# Side-chain changes in a minibinder against a Sel1 repeat family protein

The target, a Sel1 repeat family protein from unclassified Gammaproteobacteria: MKINLRAALLLTTLFIVNTDLMAQSSRFEAGIAAMNRGRYAVAFRSWLPLAEAGMPEAQLNLGKLYQSGQGVDLDLEKAFYWFEQAASADLAEAHLNMGVMYLEGLGVDTDISAALRGFQFAAEQDLARGKFMLGKMMFEGLGIEQDVFEARKLFLEAAKTGYAEAQFAYAYLAQSGAGIVAPERRFSWLSSKEDFGDPLIAYVWSQLAYRNGFQTEDNVQLYEIAYIMIGERREDVDLEQIIARCVETQYEDCPTK

The starting binder, 63 residues long: MRSVRKSLLELKELLEEYPGDFEKQLEYLKNSDDDFLRSIYMHYKDKEPEVVLDFFKELSELV

A model of the two together, with the target as the first chain:
Amino acid sequence: MKINLRAALLLTTLFIVNTDLMAQSSRFEAGIAAMNRGRYAVAFRSWLPLAEAGMPEAQLNLGKLYQSGQGVDLDLEKAFYWFEQAASADLAEAHLNMGVMYLEGLGVDTDISAALRGFQFAAEQDLARGKFMLGKMMFEGLGIEQDVFEARKLFLEAAKTGYAEAQFAYAYLAQSGAGIVAPERRFSWLSSKEDFGDPLIAYVWSQLAYRNGFQTEDNVQLYEIAYIMIGERREDVDLEQIIARCVETQYEDCPTK
Amino acid sequence: MRSVRKSLLELKELLEEYPGDFEKQLEYLKNSDDDFLRSIYMHYKDKEPEVVLDFFKELSELV
């Protein structure tokens, strides 16, 4: 019986590749475990060789450590370098983090167009914070034509994932009524009640934001005013039941406008 | 987005400047550049005076 040398070499190569992949995965998870215990320098040492070997998720995590100064001295230029490496593998969060750094001039010169592209990529990959950041730029008309109607839609999409800051942003627009009417229809002289806000919707989403950890004074004041403005409608609805059903259905059955 | 706290402070100052003068208070809100303040006008412009009064009373206790 003759041994097939090509088949034996293929099987040996597949075995070596599989053991290397298992070792990389185990070392990566050791860094995660270290992070969860607050052992940031251990996490850094666990991920550094993986990042140097081109593992995108390790590169992303090194970028985060340098950006926060956890486990290493804060170094925004190195943070940007590692995010750039991870972004070359199309990690949505790497593009998001680069977008923030371009927007604020962190470790690189400010570049609003590059920030916008990073947020657009992250949003297209369904990253909630990417949708939120893109929505903010559209709301302000920063680097892109102002479009409050589209910003409202992006905030709602992010809010439905449980992203608390987007829930507040949506609640704010629900209170003010901004962006309810599409730009092409805003010139209609037949204005309707749909052209202004709804304090019930604002109350619900600002309460959701608070309960999900967005507990700023602005958010507290928003739902307190919205509660007052609901007025006698409170007799016709059970606000706690509305909020509970929204959460229970994973934001599928929430009031929206 | 403008800070809700800044909008509330402006609203509080409005109430203190024209106490009990709902027509001037609503006129100010109608003409405001602040979308949040204009939305208060839009919500109350067609409400009965007692509803508007109740809102301002509750608001003054909040801020």

The site is mostly helical. The target's Tyr172, Leu222, Ile225, Ile228 and Met229 offer a hydrophobic surface, with polar Asp218 and Gln221 toward one end and the loop residue Phe196 toward the other. The binder lays its N-terminus and helix 1 against Tyr172, Asp218 and Gln221, runs helix 3 from Tyr172 across to Met229, and meets Ile228 with helix 4. Residues numbered up to 63 here are the binder's, and all higher numbers are the target's.

Every structure and every binding outcome below comes from computation, with nothing measured.

## Variant 1: M42H

M42H probably leaves the binder binding just as tightly as the starting design, going by the prediction. On helix 3, Met42 rests against the target's Phe196, and histidine does likewise. Nearby, the binder's His43 trades its hydrogen bond to the Met229 backbone for one to the Gly197 backbone, and Ser39 gains one to the Phe196 backbone. Either a thioether or an imidazole seems an acceptable neighbour for this aromatic ring. The starting design remains the baseline.

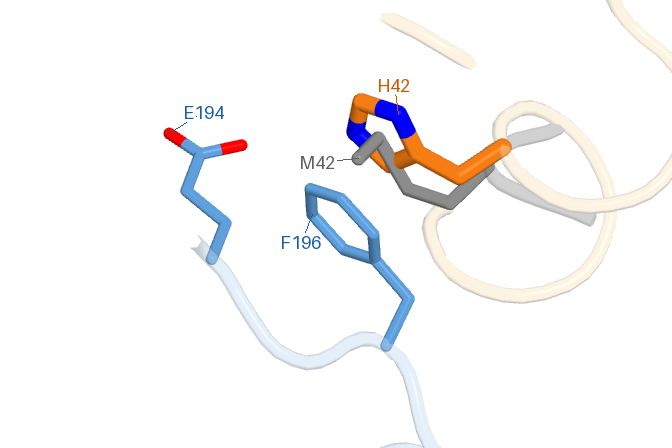
M42H, with the old side chain in gray, the new one in orange, and the target's Glu194 and Phe196 in blue. The close-ups each come from a single predicted structure, whose polar contacts are dashed; some don't hold up in repeat predictions, and the text doesn't count them.

## Variant 2: V4H

After V4H, the predicted affinity is lower. Val4, at the start of helix 1, nestles among the target's Tyr172, Asp218, Gln221 and Leu222. Histidine instead meets Tyr172, Gln175 and Ile225, and the pose shifts, with the binder's Phe36 leaving Leu222 and Phe55 leaving Met229. The larger, more polar ring likely cannot fit where valine sits. Valine stays.

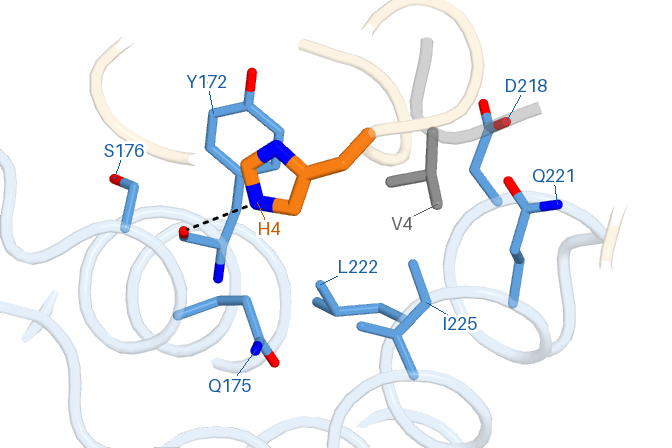
V4H among the target's Tyr172, Gln175, Asp218, Gln221, Leu222 and Ile225.

## Variant 3: Y44N

With Y44N present, the binder's hold is expected to loosen. Tyr44 on helix 3 lies against the target's Met229, whereas asparagine finds no lasting contact. A short polar amide is presumably a poor replacement beside this hydrophobic patch. Gains elsewhere, including a salt bridge from the binder's Arg5 to Glu217, do not make up the difference, and the mutation is dropped.

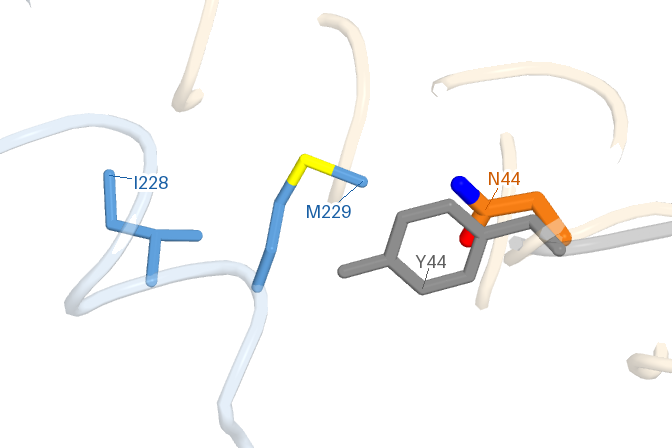
Y44N beside the target's Ile228 and Met229.

## Variant 4: Y44W

Y44W is predicted to leave the binder binding far less tightly. Tryptophan keeps tyrosine's contact with the target's Met229, while the binder's His43 loses its hydrogen bond to that residue's backbone and Arg5 pairs with Glu217. These modest changes do not explain so large a drop, though the indole may be too bulky for the position. The baseline is unchanged.

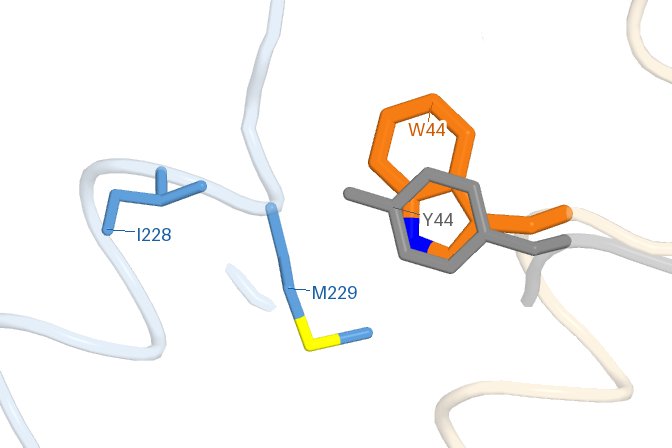
Y44W beside the target's Ile228 and Met229.

## Variant 5: F22V

After F22V, the computed affinity is higher. Position 22 is on helix 2, where neither phenylalanine nor valine holds a contact with the target. Elsewhere, the binder's Met1 reaches Leu173, the Arg2 backbone hydrogen-bonds to Tyr172, and Arg5 forms a salt bridge with Glu217. The target's Met229 loses its hydrogen bond from His43 and its contact with Phe55. The effect is presumably indirect, with a smaller side chain letting the binder's helices settle differently. F22V enters the baseline.

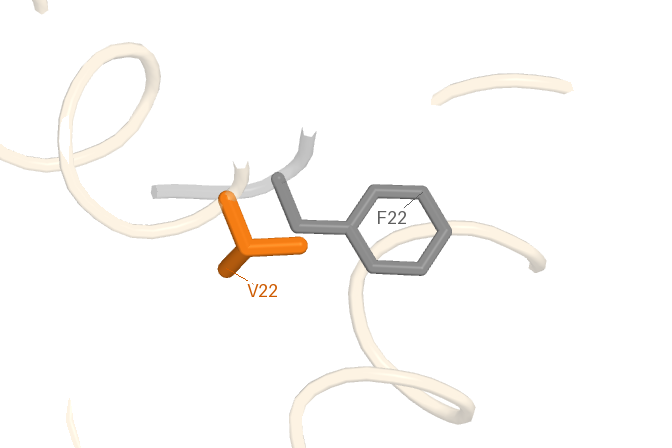
F22V, with no target residue close enough to be drawn.

## Variant 6: H43N

With H43N in place, the modelled hold loosens sharply. In this baseline, His43 on helix 3 spans the target's Phe196, Pro199 and Met229, and asparagine retains only Met229. At the other end, the binder's Val4 loses its packing and backbone hydrogen bond with Asp218, and Met1 leaves Leu173. The cost may reflect those distant losses as well as the missing ring. His43 is kept.

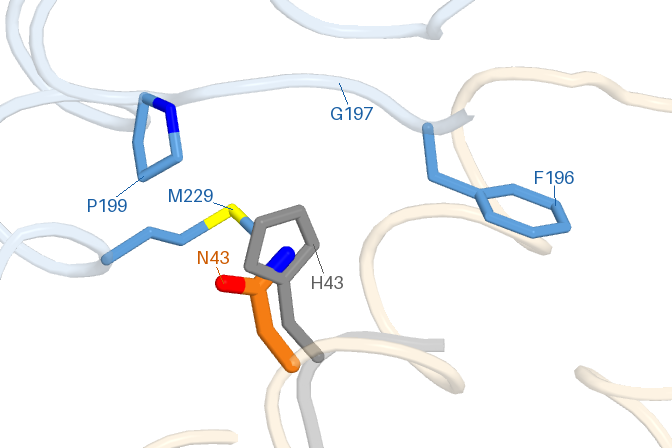
H43N with the target's Phe196, Gly197, Pro199 and Met229.

## Variant 7: V4K

In the prediction, V4K leaves the binder binding less tightly. Lysine keeps the target's Tyr172 and reaches Ile225, but gives up valine's packing against Asp218, Gln221 and Leu222, and its backbone hydrogen bond moves from Asp218 to Gln221. The Arg5 salt bridge also goes, and the lysine forms none with Asp218. As with histidine, the inference is that this niche suits something compact and apolar. Val4 remains.

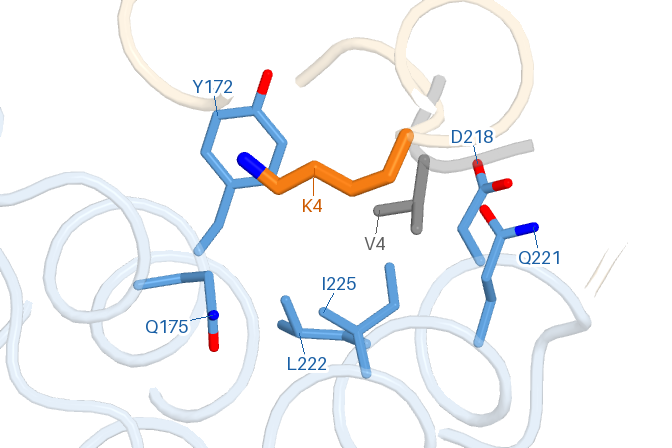
V4K among the target's Tyr172, Asp218, Gln221, Leu222 and Ile225.

## Variant 8: R2Y

After R2Y, the predicted affinity is about the same. Arg2, in the N-terminal loop, hydrogen-bonds through its backbone to the target's Tyr172. Tyrosine instead lies against Phe168, Ala169 and Tyr172, while the binder's Met1 loses Tyr172 and Leu173, and Leu59 loses Met229. This looks like new packing bought at the expense of old, and R2Y is not carried forward.

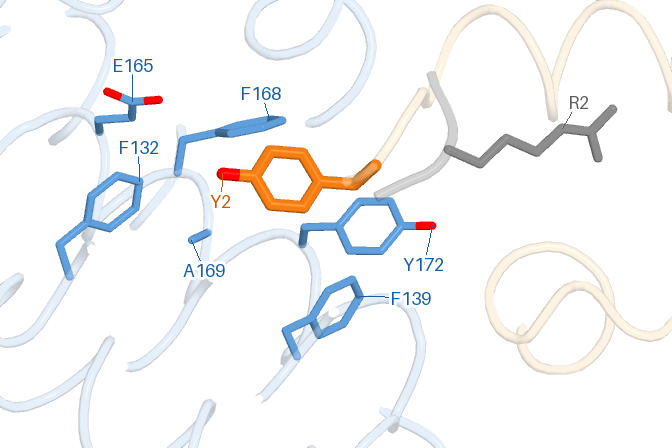
R2Y near the target's Phe139, Phe168, Ala169 and Tyr172.

## Variant 9: H43T

Provided H43T is present, the hold is expected to loosen. Like asparagine, threonine keeps the target's Met229 but lacks histidine's contacts with Phe196 and Pro199, and the binder's Met1 again leaves Leu173. This time Val4 stays on Asp218, which may be why the penalty is smaller than with H43N. The baseline keeps histidine.

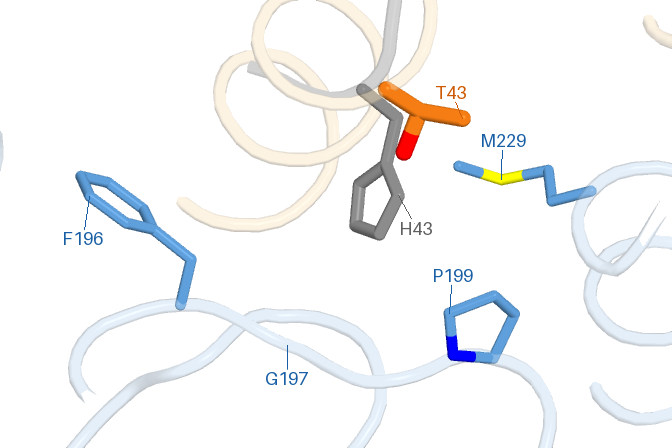
H43T with the target's Phe196, Gly197, Pro199 and Met229.

## Variant 10: L59A

L59A is predicted to leave the binder binding more tightly. Leu59 on helix 4 contacts the target's Ile225, Ile228 and Met229, whereas alanine only grazes Ile228. However, the binder's Phe55 now reaches Ile225 and Met229, and His43 recovers its hydrogen bond to the Met229 backbone, although His43 leaves Phe196 and Met1 leaves Leu173. Trimming the leucine plausibly lets Phe55, a turn away, sit better on the hydrophobic surface. L59A joins F22V in the baseline.

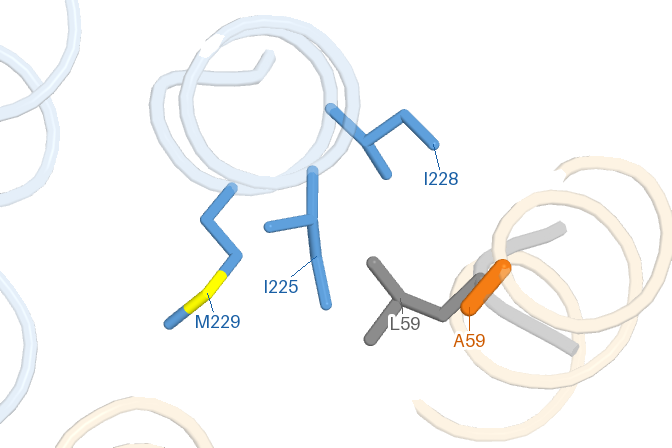
L59A facing the target's Ile225, Ile228 and Met229.

## Variant 11: S7I

After S7I, the modelled affinity is higher. Ser7 on helix 1 has no consistent partner, but isoleucine reaches the target's Tyr172. The binder's Met1 also regains Leu173, Asp35 meets Ala178, and Phe36 meets Ser176. A branched hydrocarbon probably helps by covering more of a tyrosine already flanked by Met1, Val4 and Phe36. The baseline now carries S7I, F22V and L59A.

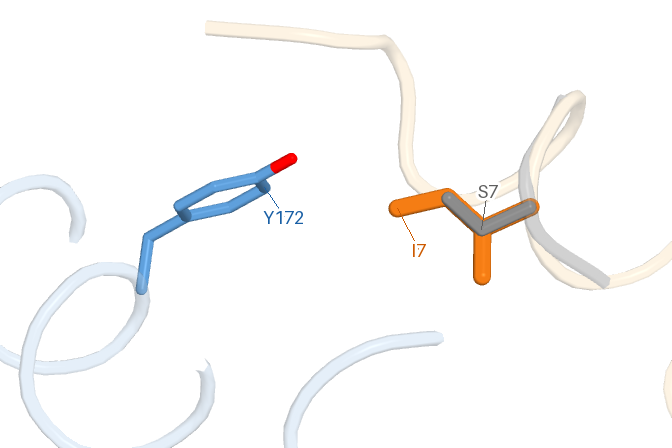
S7I next to the target's Tyr172.

## Variant 12: I40V

With I40V present, the predicted hold stays about as it was. Isoleucine and valine at this helix 3 position both touch the target's Met229, and no other contact changes. The extra carbon of isoleucine appears dispensable when a branched apolar group remains. With nothing gained, Ile40 stays.

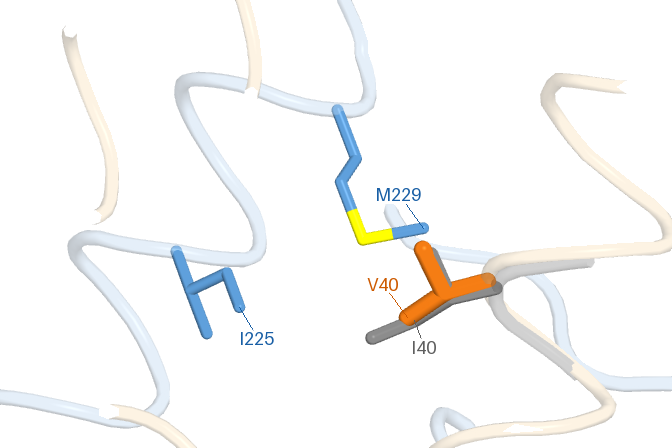
I40V near the target's Ile225 and Met229.

## Variant 13: Y44L

Y44L is expected to leave the binder binding about as tightly. Leucine loses tyrosine's contact with the target's Met229. Next door, His43 picks up Phe196 and moves its hydrogen bond from the Met229 backbone to that of Gly197. Asparagine also lost Met229 and fared worse, on an earlier baseline, so hydrophobic character may matter more here than the contact itself. Tyr44 is retained.

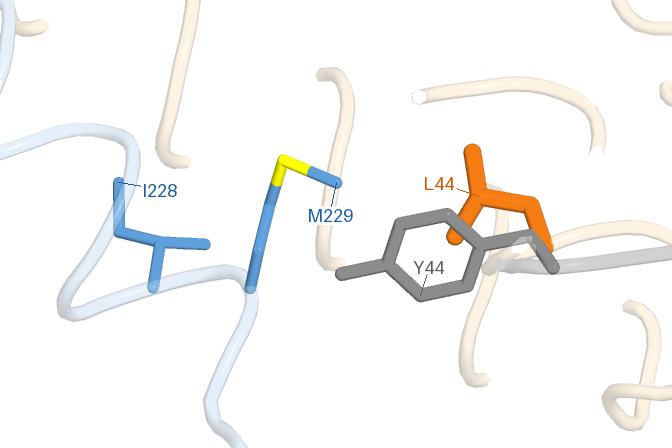
Y44L beside the target's Ile228 and Met229.

## Variant 14: I7V

After I7V, the computed affinity is essentially the same. Valine only brushes the target's Tyr172, where isoleucine sits against it, and the binder's Phe36 loses Ser176. The advantage of isoleucine over serine may therefore owe as much to having an apolar group here as to close contact with the ring. The baseline keeps Ile7.

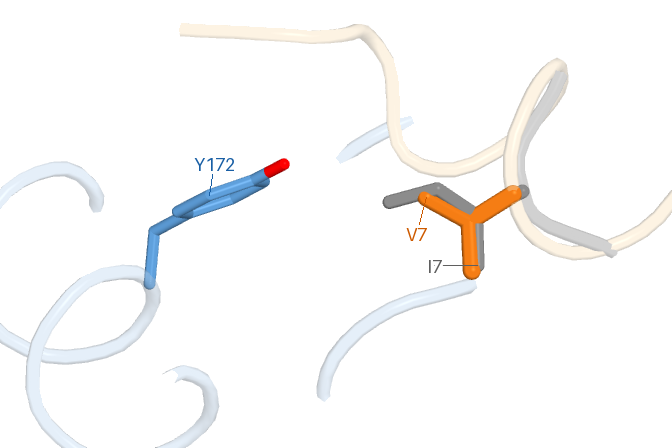
I7V next to the target's Tyr172.

## Variant 15: H43S

With H43S in place, the hold is predicted to stay about level. Serine gives up histidine's contact with the target's Pro199 and its hydrogen bond to the Met229 backbone, and scarcely reaches Met229 at all. The binder's Asp35 gains Ser176. The contacts do not explain why serine is tolerated when asparagine and threonine are not. The baseline has since acquired L59A and S7I, so side chain and background cannot be separated. His43 stays.

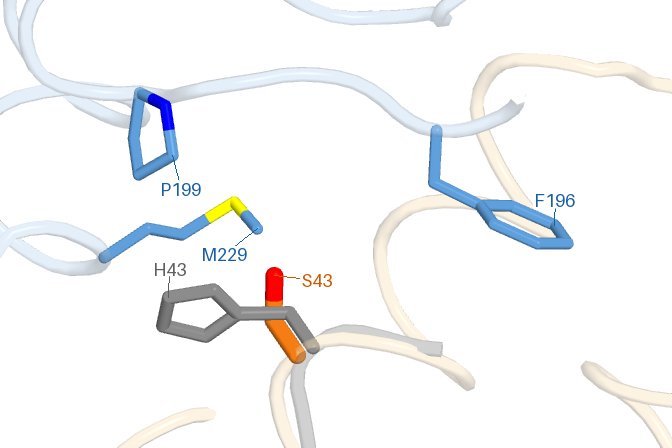
H43S with the target's Phe196, Pro199 and Met229.

## Variant 16: S39M

As modelled, S39M leaves the binder binding about as tightly as before. Ser39 on helix 3 hydrogen-bonds to the backbones of the target's Gln175 and Gly197 and touches Ser176. Methionine forfeits those bonds and stretches along Ser176, Phe196 and Gly197. The added packing seems to offset the lost hydroxyl, and the mutation is not adopted.

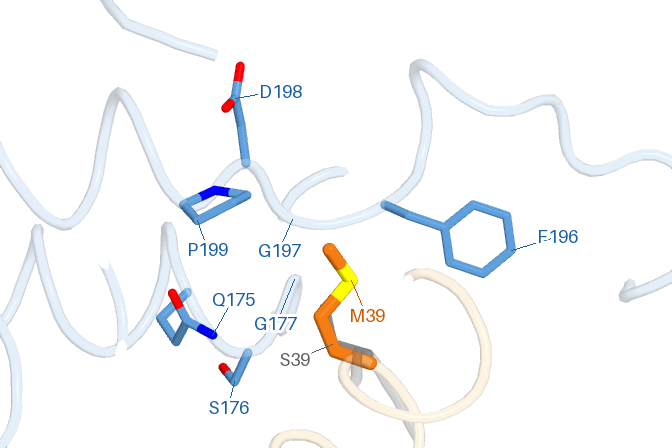
S39M among the target's Gln175, Ser176, Phe196 and Gly197.

## Variant 17: Y44F

After Y44F, the predicted affinity is much the same. Phenylalanine lies against the target's Met229 as tyrosine does, and the other contacts are undisturbed. The hydroxyl apparently adds little, which fits a position that accepts moderately large hydrophobic side chains. The baseline is unchanged.

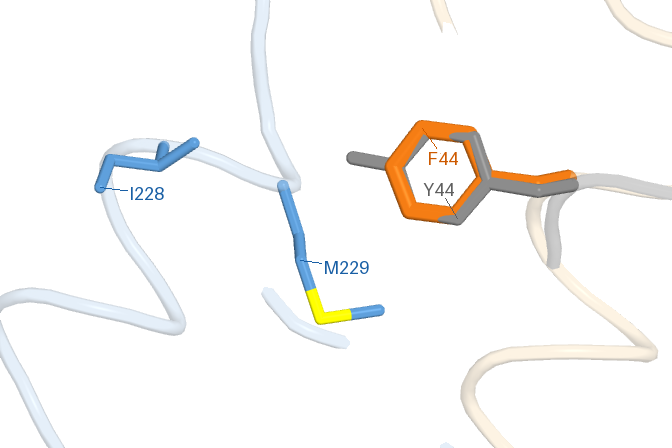
Y44F beside the target's Ile228 and Met229.

## Variant 18: L62V

With L62V present, the hold is expected to remain about the same. Leu62, near the end of helix 4, contacts the target's Glu224, Ile225 and Ile228. Valine touches Gln221 and Glu224 instead, and the binder's Phe36 loses Ile225. Little seems to depend on leucine's reach, perhaps because Phe55 still covers those isoleucines. Leu62 is kept.

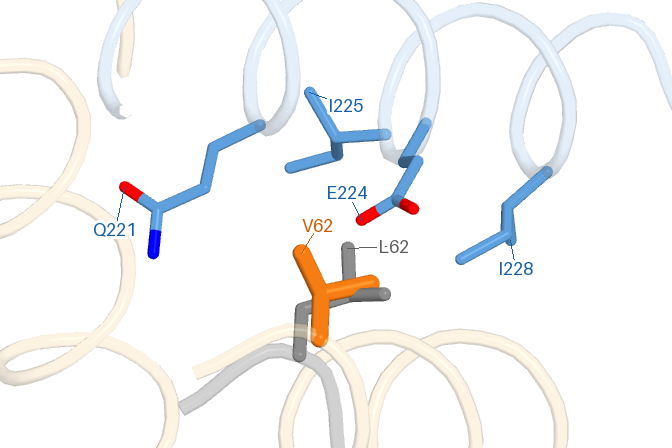
L62V facing the target's Gln221, Glu224, Ile225 and Ile228.

## The resulting design

The best design is variant 11, which combines S7I, F22V and L59A and is predicted to bind far more tightly than the start.

Its sequence: MRSVRKILLELKELLEEYPGDVEKQLEYLKNSDDDFLRSIYMHYKDKEPEVVLDFFKEASELV

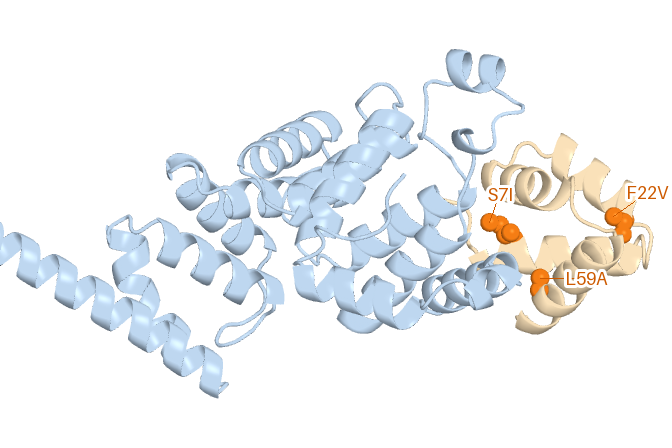
The final complex, with the target in pale blue, the binder in pale orange, and the binder's Ile7, Val22 and Ala59 side chains as orange spheres.

## What this target wants from a binder

The predictions favor apolar cover around the target's Tyr172, supplied by the binder's Met1, Val4, Ile7 and Phe36. Position 4 does best with compact valine, and position 7 with isoleucine or valine. Beside them, Ser3 and the backbone at the start of helix 1 hydrogen-bond to the target's Asp218, while Arg5 engages Gln221 and Glu217. The roles of Met1, Ser3, Arg5, Phe36 and Phe55 are inferred from contacts alone, since none is mutated.

Over the target's Ile225, Ile228 and Met229, fit appears to count for more than bulk. The models favor alanine over leucine at binder position 59, next to Phe55, and accept isoleucine or valine at 40 and tyrosine, phenylalanine or leucine at 44. Histidine is the safest choice at 43, although serine matches it in the final background. Positions 2, 39, 42 and 62 each tolerate the alternative tried. Away from the interface, valine is favored over phenylalanine at 22.

The predictions argue against histidine or lysine at binder position 4, asparagine and especially tryptophan at 44, and threonine and especially asparagine at 43, at least in the backgrounds where they are tested.